# Binder mutations against proteasome subunit beta

The target is proteasome subunit beta: MDDDFKSELKNSILKTGTTILGIVCKDGVVMAADRQVTAGNFVMSKTFKKVNQINDYLVVSWTGGVADAQRLSKLIAAELRLKELRSKSRPSVKQSANLVASLTYSQIRQPSMLPNIVGTLIGGFNEDGSAELYTIEPAGSIIRVEDYDANFGSGMPYVLGLLERQYKPGLSVKEGVELAQEALKASTQRDVGSGYGIDVFTITKEGIKKVVEQEIQPTYKDKEK

The starting minibinder is: MNEKQKKLVELLIEIFKDTRIKPLAVFESPDGEDFYVVFYRPRKTPDGKKYIRLFVFEIDKDGNVYMLSYNVEDVKSLEEVKEEAKRILGL

In silico complex, binder last:
């Protein structure tokens, strides 16, 4: 397959969408998303924060059908705090993921949006320092992710392909951040429009940190010729 | 399928070549204009429960690609996975 043909098809695949990914590492979880400045055909991107820190131990990524992710984030944080007070212990990531799934599902009024919501990623760490990644499936169930997952967006085939080739069990969080950045860059045109950027969070026993990423500087060189 | 759709299918196959994401089927929409290119990946939970992750790429006549994914549990064969994919897509 010649490179010009691949470039044309890659551009067609990237016409819409934003990619969200999560990577399970030996010492934490990495969650990342690209940002798309121009909305194009991705009507929901301008109404969401794609990766949202819920509290000191939990990060949730919503895509698609959640119109008020900020309000939902606050609701989830409040419910988790109440659960902690009632049980006198901090919720586990699994318990938190079940609550996120339950509350997210109760906020949906359009059944057609359920697949996007339940495919959303939930990352966190437990009191013992272990980190976990969950996805939400249709009907509100959760599944623990062993290695990695990526959801939403037309660039996702390139992210999935790269992760399939380069992910190895036992990656460190540092290596996971590098992999996430490489995967998200591979899903885009390297010389795309202004304001395109990448957000990366690390989730470890030492806390949740947003890795500040420089925005991808636009160039108008026609490298896709 | 038109030439652009065919080329997109070939690209998807090449992207996942030699990975655990395997081609399963291509389905036609009821009106014959769109195509569902379905891949699957065997997965397990950390406690060993096996399931299949389906990746469905819908390719419209203009060459726009949309992706949805689903998990399929309690299947014994690829034929059951294929039938479940049809059911999920309403085909």
């Amino acid at each position: 397959m010649d490179d010009d043909f691949k470039s044309e098809l890659k551009n067609s695949i990237l016409k819409t969408g934003t990619t969200i990914l999560g990577i399970v590492c030996k010492d934490g979880v990495v969650m990342a998303a690209d940002r798309q400045v121009t909305a194009g055909n991705f009507v929901m991107s301008k109404t969401f924060k794609k990766v949202n820190q819920i509290n000191d131990y939990l990060v949730v990524s919503w895509t698609g059908g959640v119109a008020d992710a900020q309000r939902l984030s606050k609701l989830i944080a409040a419910e988790l705090r109440l659960k902690e007070l009632r049980s006198k212990s901090r919720p586990s990531v699994k318990q938190s993921a079940n609550l996120v799934a339950s509350l997210t599902y109760s906020q949906i009024r359009q059944p057609s949006m359920l697949p996007n919501i339940v495919g959303t990623l939930i990352g966190g760490f437990n009191e013992d320092g272990s980190a976990e990644l969950y996805t939400i499936e249709p009907a509100g169930s959760i599944i623990r992710v062993e290695d990695y997952d990526a959801n939403f967006g037309s660039g996702m085939p390139y992210v999935l392909g790269l992760l399939e080739r380069q992910y190895k069990p036992g990656l460190s969080v540092k290596e996971g951040v590098e992999l996430a950045q490489e995967a998200l860059k591979a899903s885009t045109q390297r010389d795309v429009g202004s304001g395109y950027g990448i957000d990366v969070f690390t989730i470890t026993k030492e806390g949740i940190k947003k890795v500040v990423e420089q925005e991808i500087q636009p160039t108008y060189k026609d490298k896709e010729k | 399928m038109n030439e652009k759709q065919k080329k997109l299918v070939e690209l998807l196959i090449e992207i996942f070549k030699d990975t655990r994401i395997k081609p399963l089927a291509v389905f036609e929409s009821p009106d014959g204009e769109d195509f569902y290119v379905v891949f699957y990946r065997p997965r397990k939970t950390p406690d060993g429960k096996k399931y299949i992750r389906l990746f469905v790429f819908e390719i419209d006549k203009d060459g726009n690609v949309y992706m949805l994914s689903y998990n399929v549990e309690d299947v014994k064969s690829l034929e059951e996975v294929k039938e479940e994919a049809k059911r999920i897509l309403g085909l």

All structures and effects on binding described here are computed estimates, and none has been tested by experiment.

## Phenylalanine in place of Leu11

What does phenylalanine in place of Leu11 do in the binder's first helix? The modelled interface deteriorates. Leucine packs against the target's Leu9 and Ile13, whereas the ring turns to target Tyr158 and the binder shifts. New contacts form elsewhere, but binder Lys7 and Val65 lose their hold on target Phe5 and Ile13, and the exchange appears unfavorable. Leu11 stays.

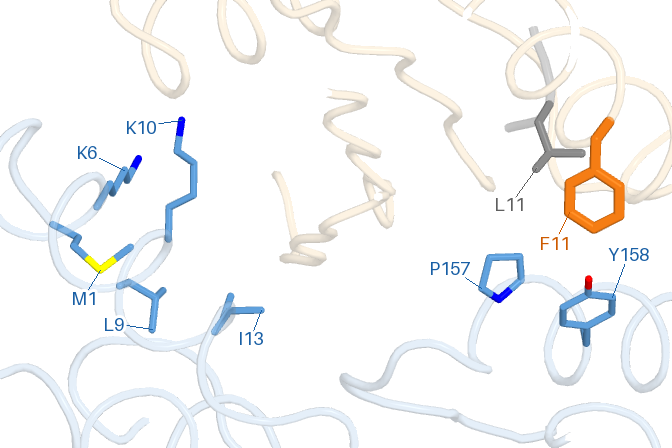
Phenylalanine in place of Leu11 near target Leu9, Ile13 and Tyr158, with the old side chain gray, the new one orange and target residues blue. Dashes in these pictures mark polar contacts in a single prediction; some don't hold up in repeat predictions, and the text doesn't count them.

## Lysine in place of Arg43

How does the binder fare with lysine in place of Arg43, in its second strand? The mutant is superior by the score and becomes the current lead. Lysine keeps the salt bridge to target Asp147 and the hydrogen bond to the backbone of Tyr148, but gives up the bridge to Asp149. Elsewhere, binder Asn71 gains a hydrogen bond to target Thr135, while the Lys7 and Val65 contacts again disappear. A positive charge suits this acidic loop, though the contacts do not clearly explain why lysine does better.

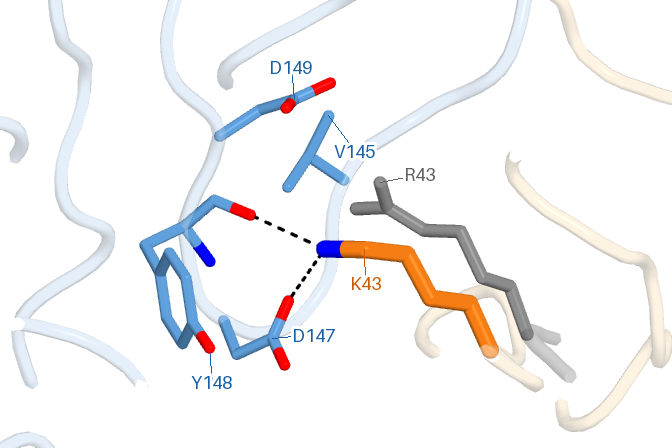
Lysine in place of Arg43, with target Asp147, Tyr148 and Asp149.

## Tyrosine in place of Ile15, proline in place of Lys17

What follows from tyrosine in place of Ile15 together with proline in place of Lys17? The pair is predicted to impair binding severely. In the current lead, Ile15 rests on target Pro157 and Tyr158, and both binder residues hydrogen-bond through their backbones to target Arg165. The mutant cannot be placed reliably on the target. A bulky ring or proline's restricted backbone could disturb the end of the helix, but their effects cannot be separated. Neither is kept.

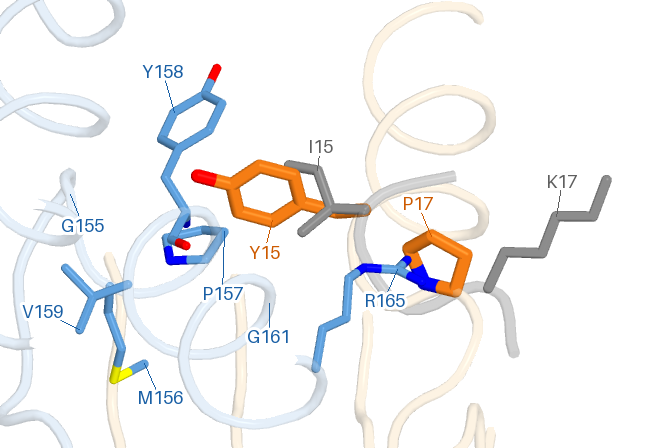
Tyrosine in place of Ile15 and proline in place of Lys17, overlaid on the earlier pose near target Pro157, Tyr158 and Arg165.

## Leucine in place of Pro46

How does a binder loop respond to leucine in place of Pro46? The modelled interface deteriorates sharply. Proline lies against target Arg144, Val145 and Glu146, while leucine reaches only Glu146. Nearby, binder Lys44 loses both its packing and its salt bridge with Glu146, suggesting that proline's ring holds the loop in a useful shape. Pro46 remains.

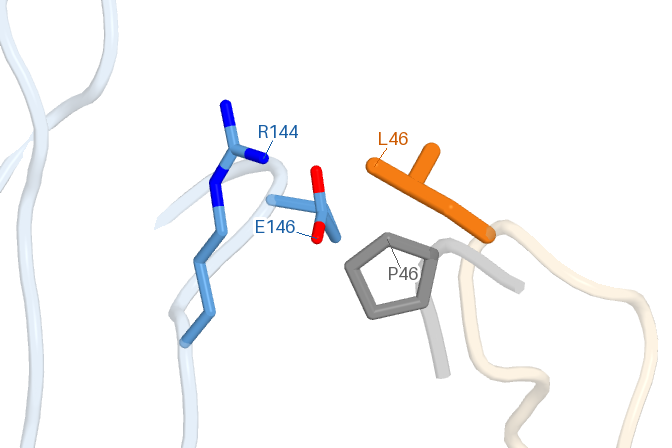
Leucine in place of Pro46 beside target Arg144 and Glu146, with the old binder overlaid on the new pose.

## Tryptophan in place of Leu11, methionine in place of Tyr66

What comes of combining tryptophan in place of Leu11 with methionine in place of Tyr66? This mutant is predicted to improve binding, and both mutations enter the current lead. Leu11 now only grazes target Tyr158, whereas tryptophan covers both Pro157 and Tyr158, although binder Ile15 loses its contact with the latter. In the fourth strand, methionine retains tyrosine's contact with target Leu14 and adds Phe152. Binder Leu68 also meets Phe152, and Met67 forms a backbone hydrogen bond with target Gly153. Broader nonpolar packing may account for the gain, but neither mutation can be credited alone.

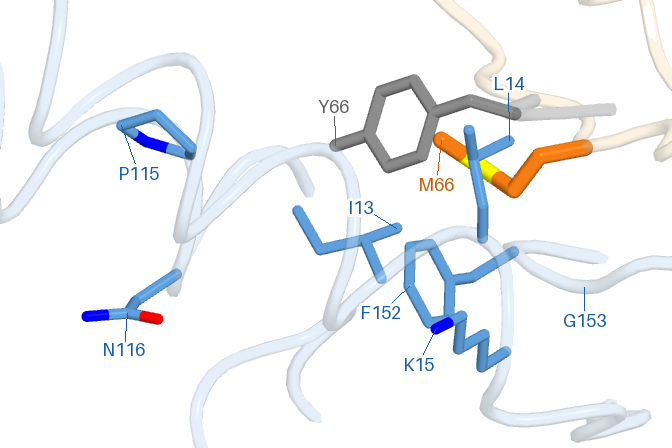
Methionine in place of Tyr66, with target Leu14, Phe152 and Gly153.

## Tyrosine in place of Phe16, isoleucine in place of Ser69

What is the effect of tyrosine in place of Phe16 plus isoleucine in place of Ser69? By the score, the mutant is far inferior. Tyrosine keeps phenylalanine's packing on target Pro157, Leu160 and Gly161 and adds a hydrogen bond to the Pro157 backbone. Serine only brushes target Ala150 and Asn151, while isoleucine packs on Asn151 and Met156 and makes a backbone hydrogen bond to Asn116.

However, the binder moves. Its Arg53 loses a salt bridge to target Glu137, its Glu73 approaches that same negative charge, and its Met66 leaves target Phe152. These costs seem to outweigh the local gains, whichever mutation causes them. Both are dropped.

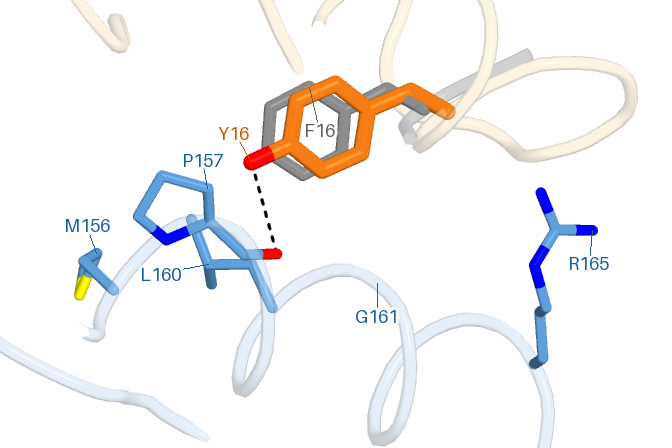
Tyrosine in place of Phe16, with target Pro157, Leu160 and Gly161.

## Tyrosine in place of Arg20

What happens with tyrosine in place of Arg20, in the loop after the binder's first helix? The modelled interface deteriorates greatly. Arginine holds target Glu164 by a salt bridge and a backbone hydrogen bond. Uncharged tyrosine makes no lasting contact, and the binder adopts a different pose. The charge pair probably helps position it, and Arg20 is retained.

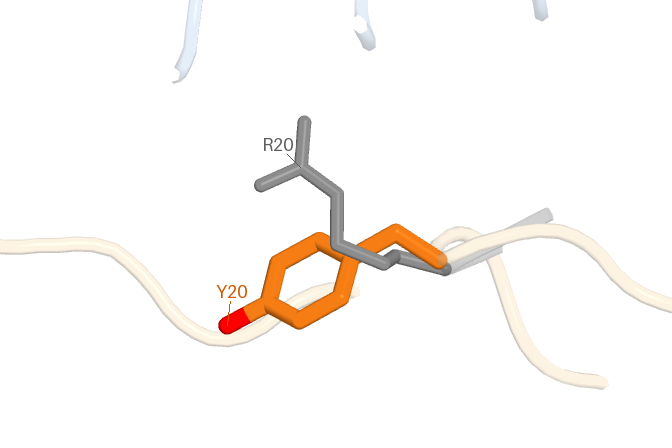
Tyrosine in place of Arg20, with the old binder overlaid on the new pose and no target residue near enough to draw.

## Histidine in place of Pro46, phenylalanine in place of Met66

How do histidine in place of Pro46 and phenylalanine in place of Met66 perform together? They are predicted to impair binding substantially and are set aside. Histidine touches target Arg144 and Glu146 but misses Val145, and binder Lys44 again lets go of Glu146. Phenylalanine trades methionine's packing on target Leu14 and Phe152 for Lys15. The loop's losses echo those with leucine, though either mutation may contribute.

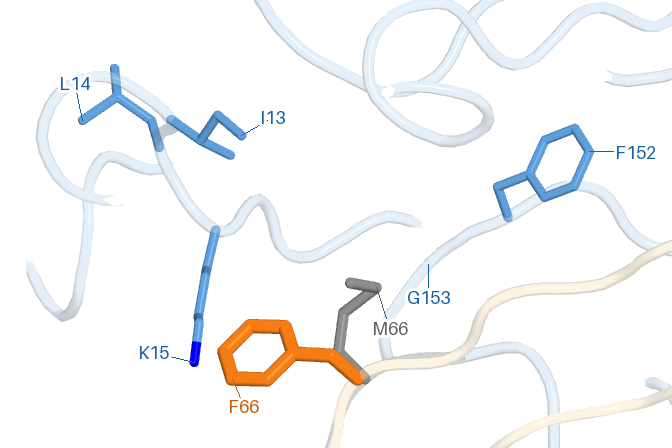
Phenylalanine in place of Met66, with target Leu14, Lys15 and Phe152.

## Glycine in place of Pro46

What about glycine in place of Pro46? This mutant is far inferior by the score, so proline stays. Glycine makes a backbone hydrogen bond to target Glu146 but provides none of proline's packing. Binder Lys44 loses Glu146 once more, and Met66 loses target Phe152. Since larger and smaller replacements share the Lys44 loss, proline's shape and rigidity probably matter more than size alone.

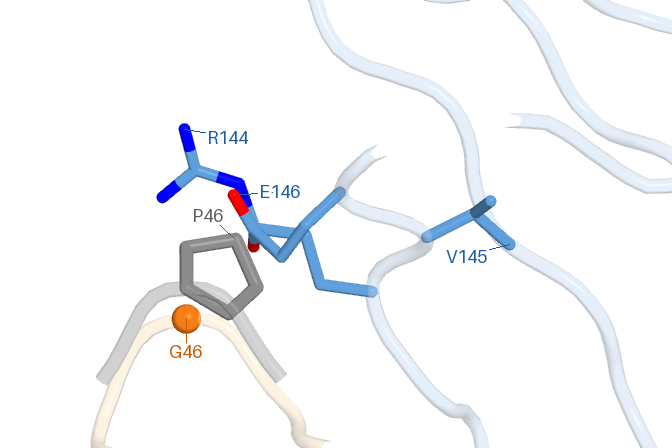
Glycine in place of Pro46, with target Arg144, Val145 and Glu146.

## Phenylalanine in place of Val65

What does phenylalanine in place of Val65 bring to the binder's fourth strand? The modelled interface improves, making this mutant the current lead. Valine hardly reaches target Ser154, while phenylalanine packs against both Ser154 and Pro157. Aromatic rings often sit well against proline, and this one appears to fill available space without costing other contacts.

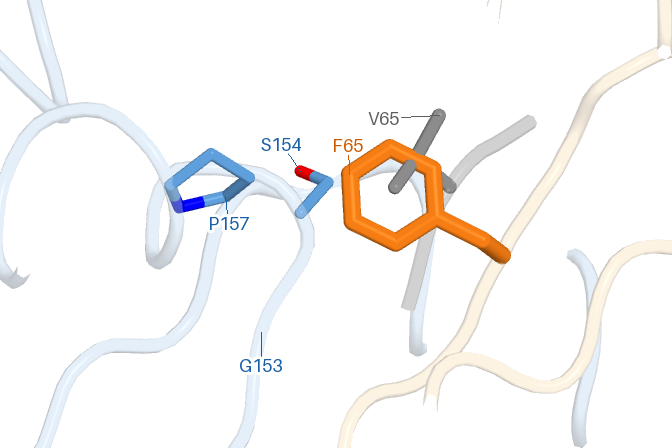
Phenylalanine in place of Val65, with target Gly153, Ser154 and Pro157.

## Glycine in place of Met67

How much does glycine in place of Met67 change? The mutant is about equal by the score, and the current lead stands. Methionine's packing on target Asn151, Met156 and Leu160 disappears, while glycine pairs its backbone with target Gly153. Binder Phe55 and Phe57 now reach Met156, and Met66 meets Gly153. The neighbors seem to compensate for the missing side chain.

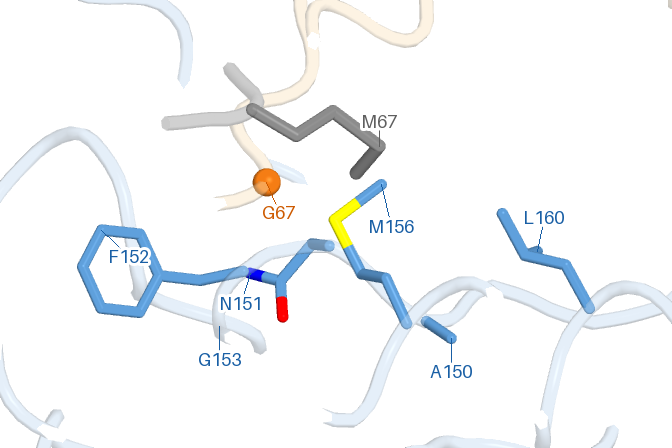
Glycine in place of Met67, with target Asn151, Gly153, Met156 and Leu160.

## Tyrosine in place of Phe55

What does tyrosine in place of Phe55 do in the binder's third strand? Predicted binding is essentially unchanged. The ring still packs on target Leu160, and its hydroxyl adds a hydrogen bond to target Asp149. That bond may only repay the cost of taking the polar groups away from water. The current lead keeps Phe55.

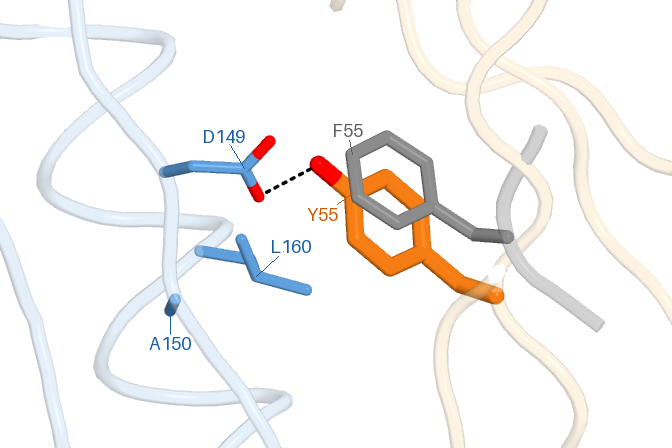
Tyrosine in place of Phe55, with target Asp149, Ala150 and Leu160.

## Valine in place of Phe16

How does the binder's first helix fare with valine in place of Phe16? The mutation is predicted to impair binding and is not kept. Phenylalanine spans Pro157, Leu160 and Gly161 on a target helix, whereas valine merely skims Arg165. Glycine leaves room on a helix surface for a ring to lie close, and valine is probably too short to use it.

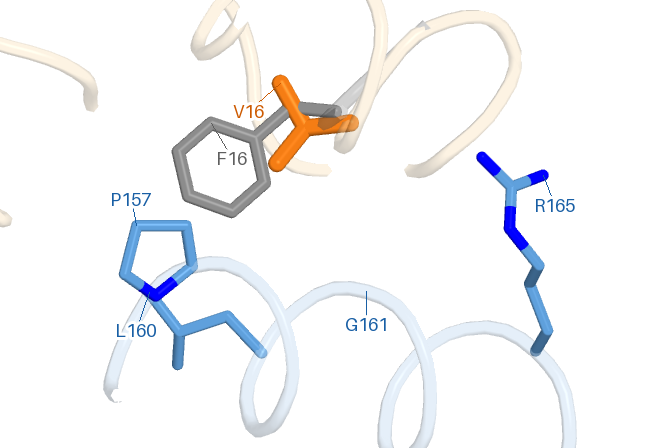
Valine in place of Phe16, with target Pro157, Leu160, Gly161 and Arg165.

## Tyrosine in place of Phe55, methionine in place of Leu68

What results when tyrosine in place of Phe55 accompanies methionine in place of Leu68? The modelled interface holds about level, leaving the current lead as it is. Tyrosine again bonds to target Asp149 while resting on Leu160. Methionine takes over leucine's packing on target Phe152, apparently an even exchange between nonpolar side chains of similar size.

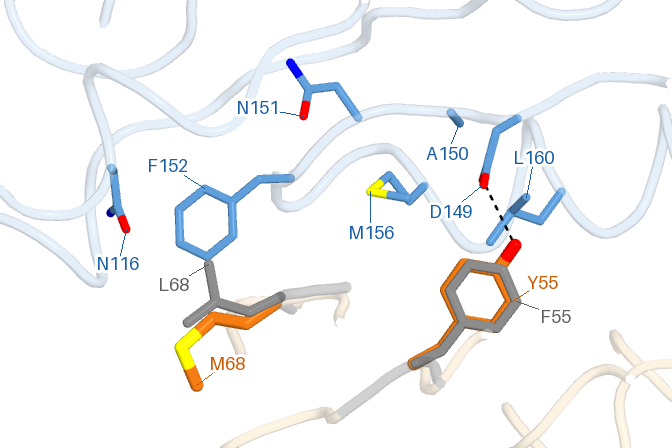
Tyrosine in place of Phe55 and methionine in place of Leu68, with target Asp149, Phe152 and Leu160.

## Methionine in place of Leu68

And what does methionine in place of Leu68 do alone? The score hardly changes, and Leu68 stays. Here methionine gives up the packing on target Phe152 and only lightly touches Asn151. This particular side-chain contact therefore seems to contribute little.

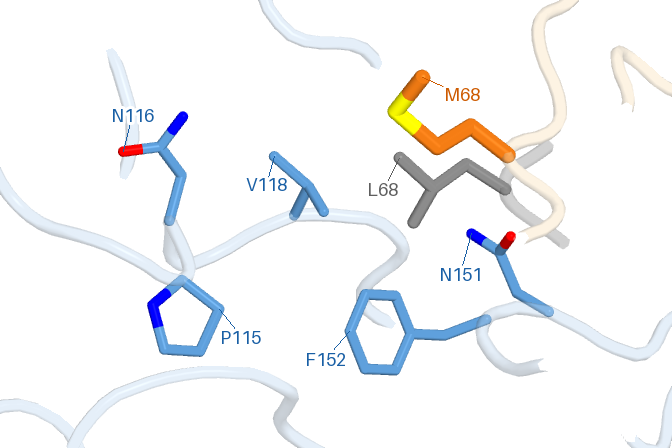
Methionine in place of Leu68, with target Asn151 and Phe152.

## Asparagine in place of Glu14, glycine in place of Phe57

What is the outcome of asparagine in place of Glu14 with glycine in place of Phe57? Little change in binding is predicted, and neither is adopted. Binder position 14 sits at the fringe of target Arg165 either way. Glycine loses the ring's packing on target Pro157, and binder Met67 and Asn71 also shed contacts. Meanwhile, binder Phe55 gains target Met156, and Met66 gains Gly153 and Ser154, which may balance the losses.

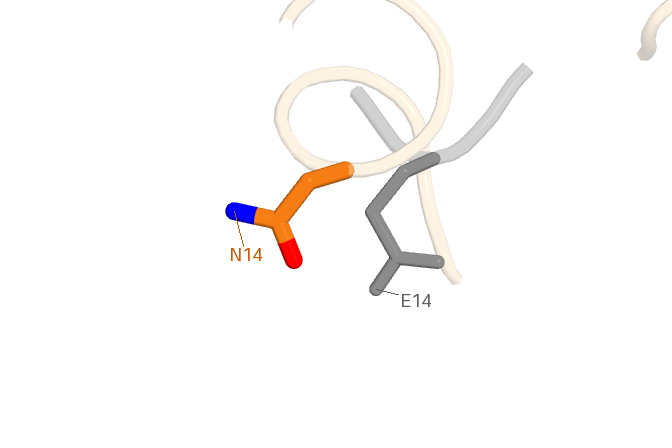
Asparagine in place of Glu14, with no target residue near enough to draw.

## Tyrosine in place of Phe55, glycine in place of Met67

What happens when tyrosine in place of Phe55 joins glycine in place of Met67? The combination is superior by the score and becomes the current lead, although each mutation alone is about neutral. Tyrosine hydrogen-bonds to target Asp149 and now packs on Met156 as well as Leu160. Glycine pairs with the backbone of target Gly153, while binder Phe57 gains Met156 and Met66 gains Gly153. Removing methionine plausibly lets the rings settle against the target where the hydroxyl's bond becomes worthwhile.

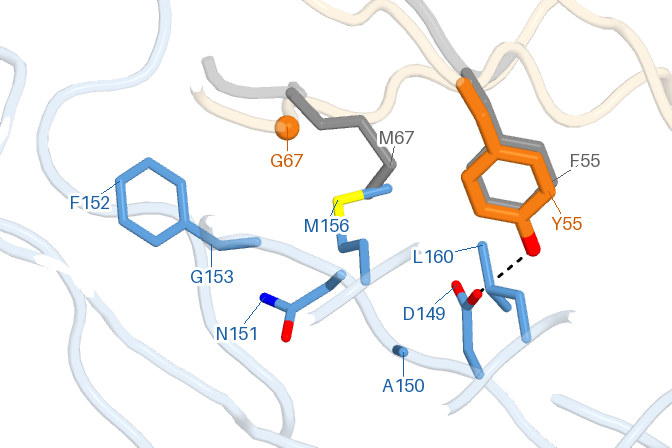
Glycine in place of Met67 and tyrosine in place of Phe55, with target Asp149, Gly153, Met156 and Leu160.

## Phenylalanine in place of Tyr55, proline in place of Leu68

How does phenylalanine in place of Tyr55 fare alongside proline in place of Leu68? The modelled interface deteriorates, and both are discarded. Phenylalanine still packs on target Met156 and Leu160 but cannot bond to Asp149. Proline leaves target Phe152 and scarcely meets Met156, while binder Met66 loses target Gly153 and Ser69 loses Asn151. Proline lacks a backbone NH and may distort the strand, but the missing hydroxyl could also explain the decline.

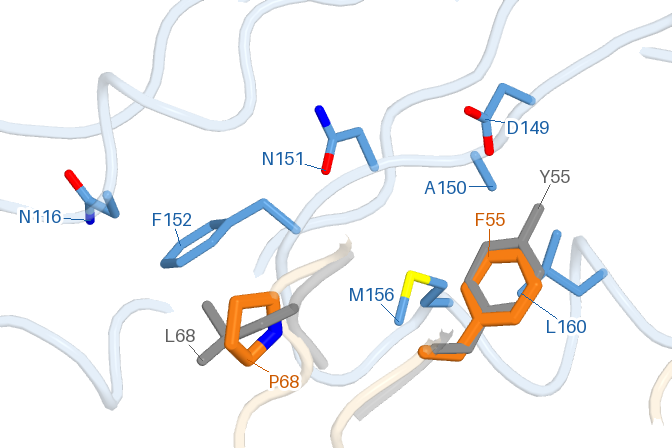
Phenylalanine in place of Tyr55 and proline in place of Leu68, with target Asp149, Asn151, Phe152 and Met156.

## The resulting design and what the target favors

The best design overall carries Trp11, Lys43, Tyr55, Phe65, Met66 and Gly67. It is far superior to the start by the score, and its interface is modelled with confidence.

Its sequence is: MNEKQKKLVEWLIEIFKDTRIKPLAVFESPDGEDFYVVFYRPKKTPDGKKYIRLYVFEIDKDGNFMGLSYNVEDVKSLEEVKEEAKRILGL

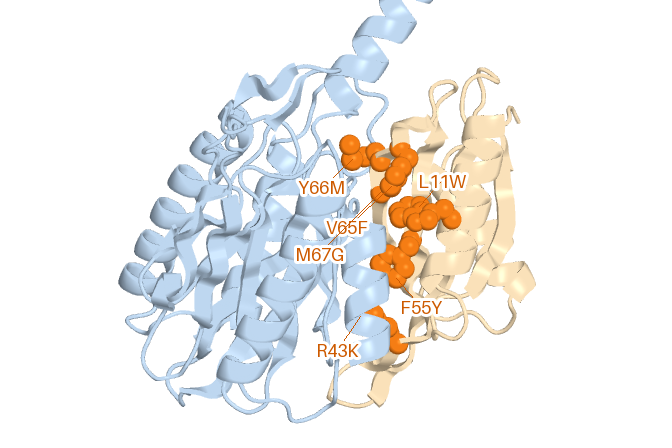
The final complex, with the target pale blue, the binder pale orange and side chains that differ from the start as orange spheres.

The predictions favor nonpolar and aromatic coverage of the target helix from Met156 to Gly161, supplied by binder Trp11, Ile15, Phe16, Tyr55 and Phe65. Around this patch they favor positive side chains facing target acids: binder Arg20 and Arg41 near Glu164, Lys43 at Asp147, Lys44 at Glu146, and Arg53 at Glu137 and Asp149. Binder Pro46 appears to support the loop carrying Lys44.

Along the target loop from Asn151 to Ser154, the models favor a close-fitting binder strand, with flexible methionine at 66 and glycine at 67, provided that tyrosine at 55 reaches target Asp149. Binder positions 14, 57 and 68 appear more tolerant, within the few substitutions tried.

The predictions argue against replacing binder Pro46, shrinking Phe16 or exchanging Arg20 for tyrosine. They also suggest caution with proline at binder positions 17 and 68, each tried only in a pair, and with any added contact that displaces the binder from its existing ones.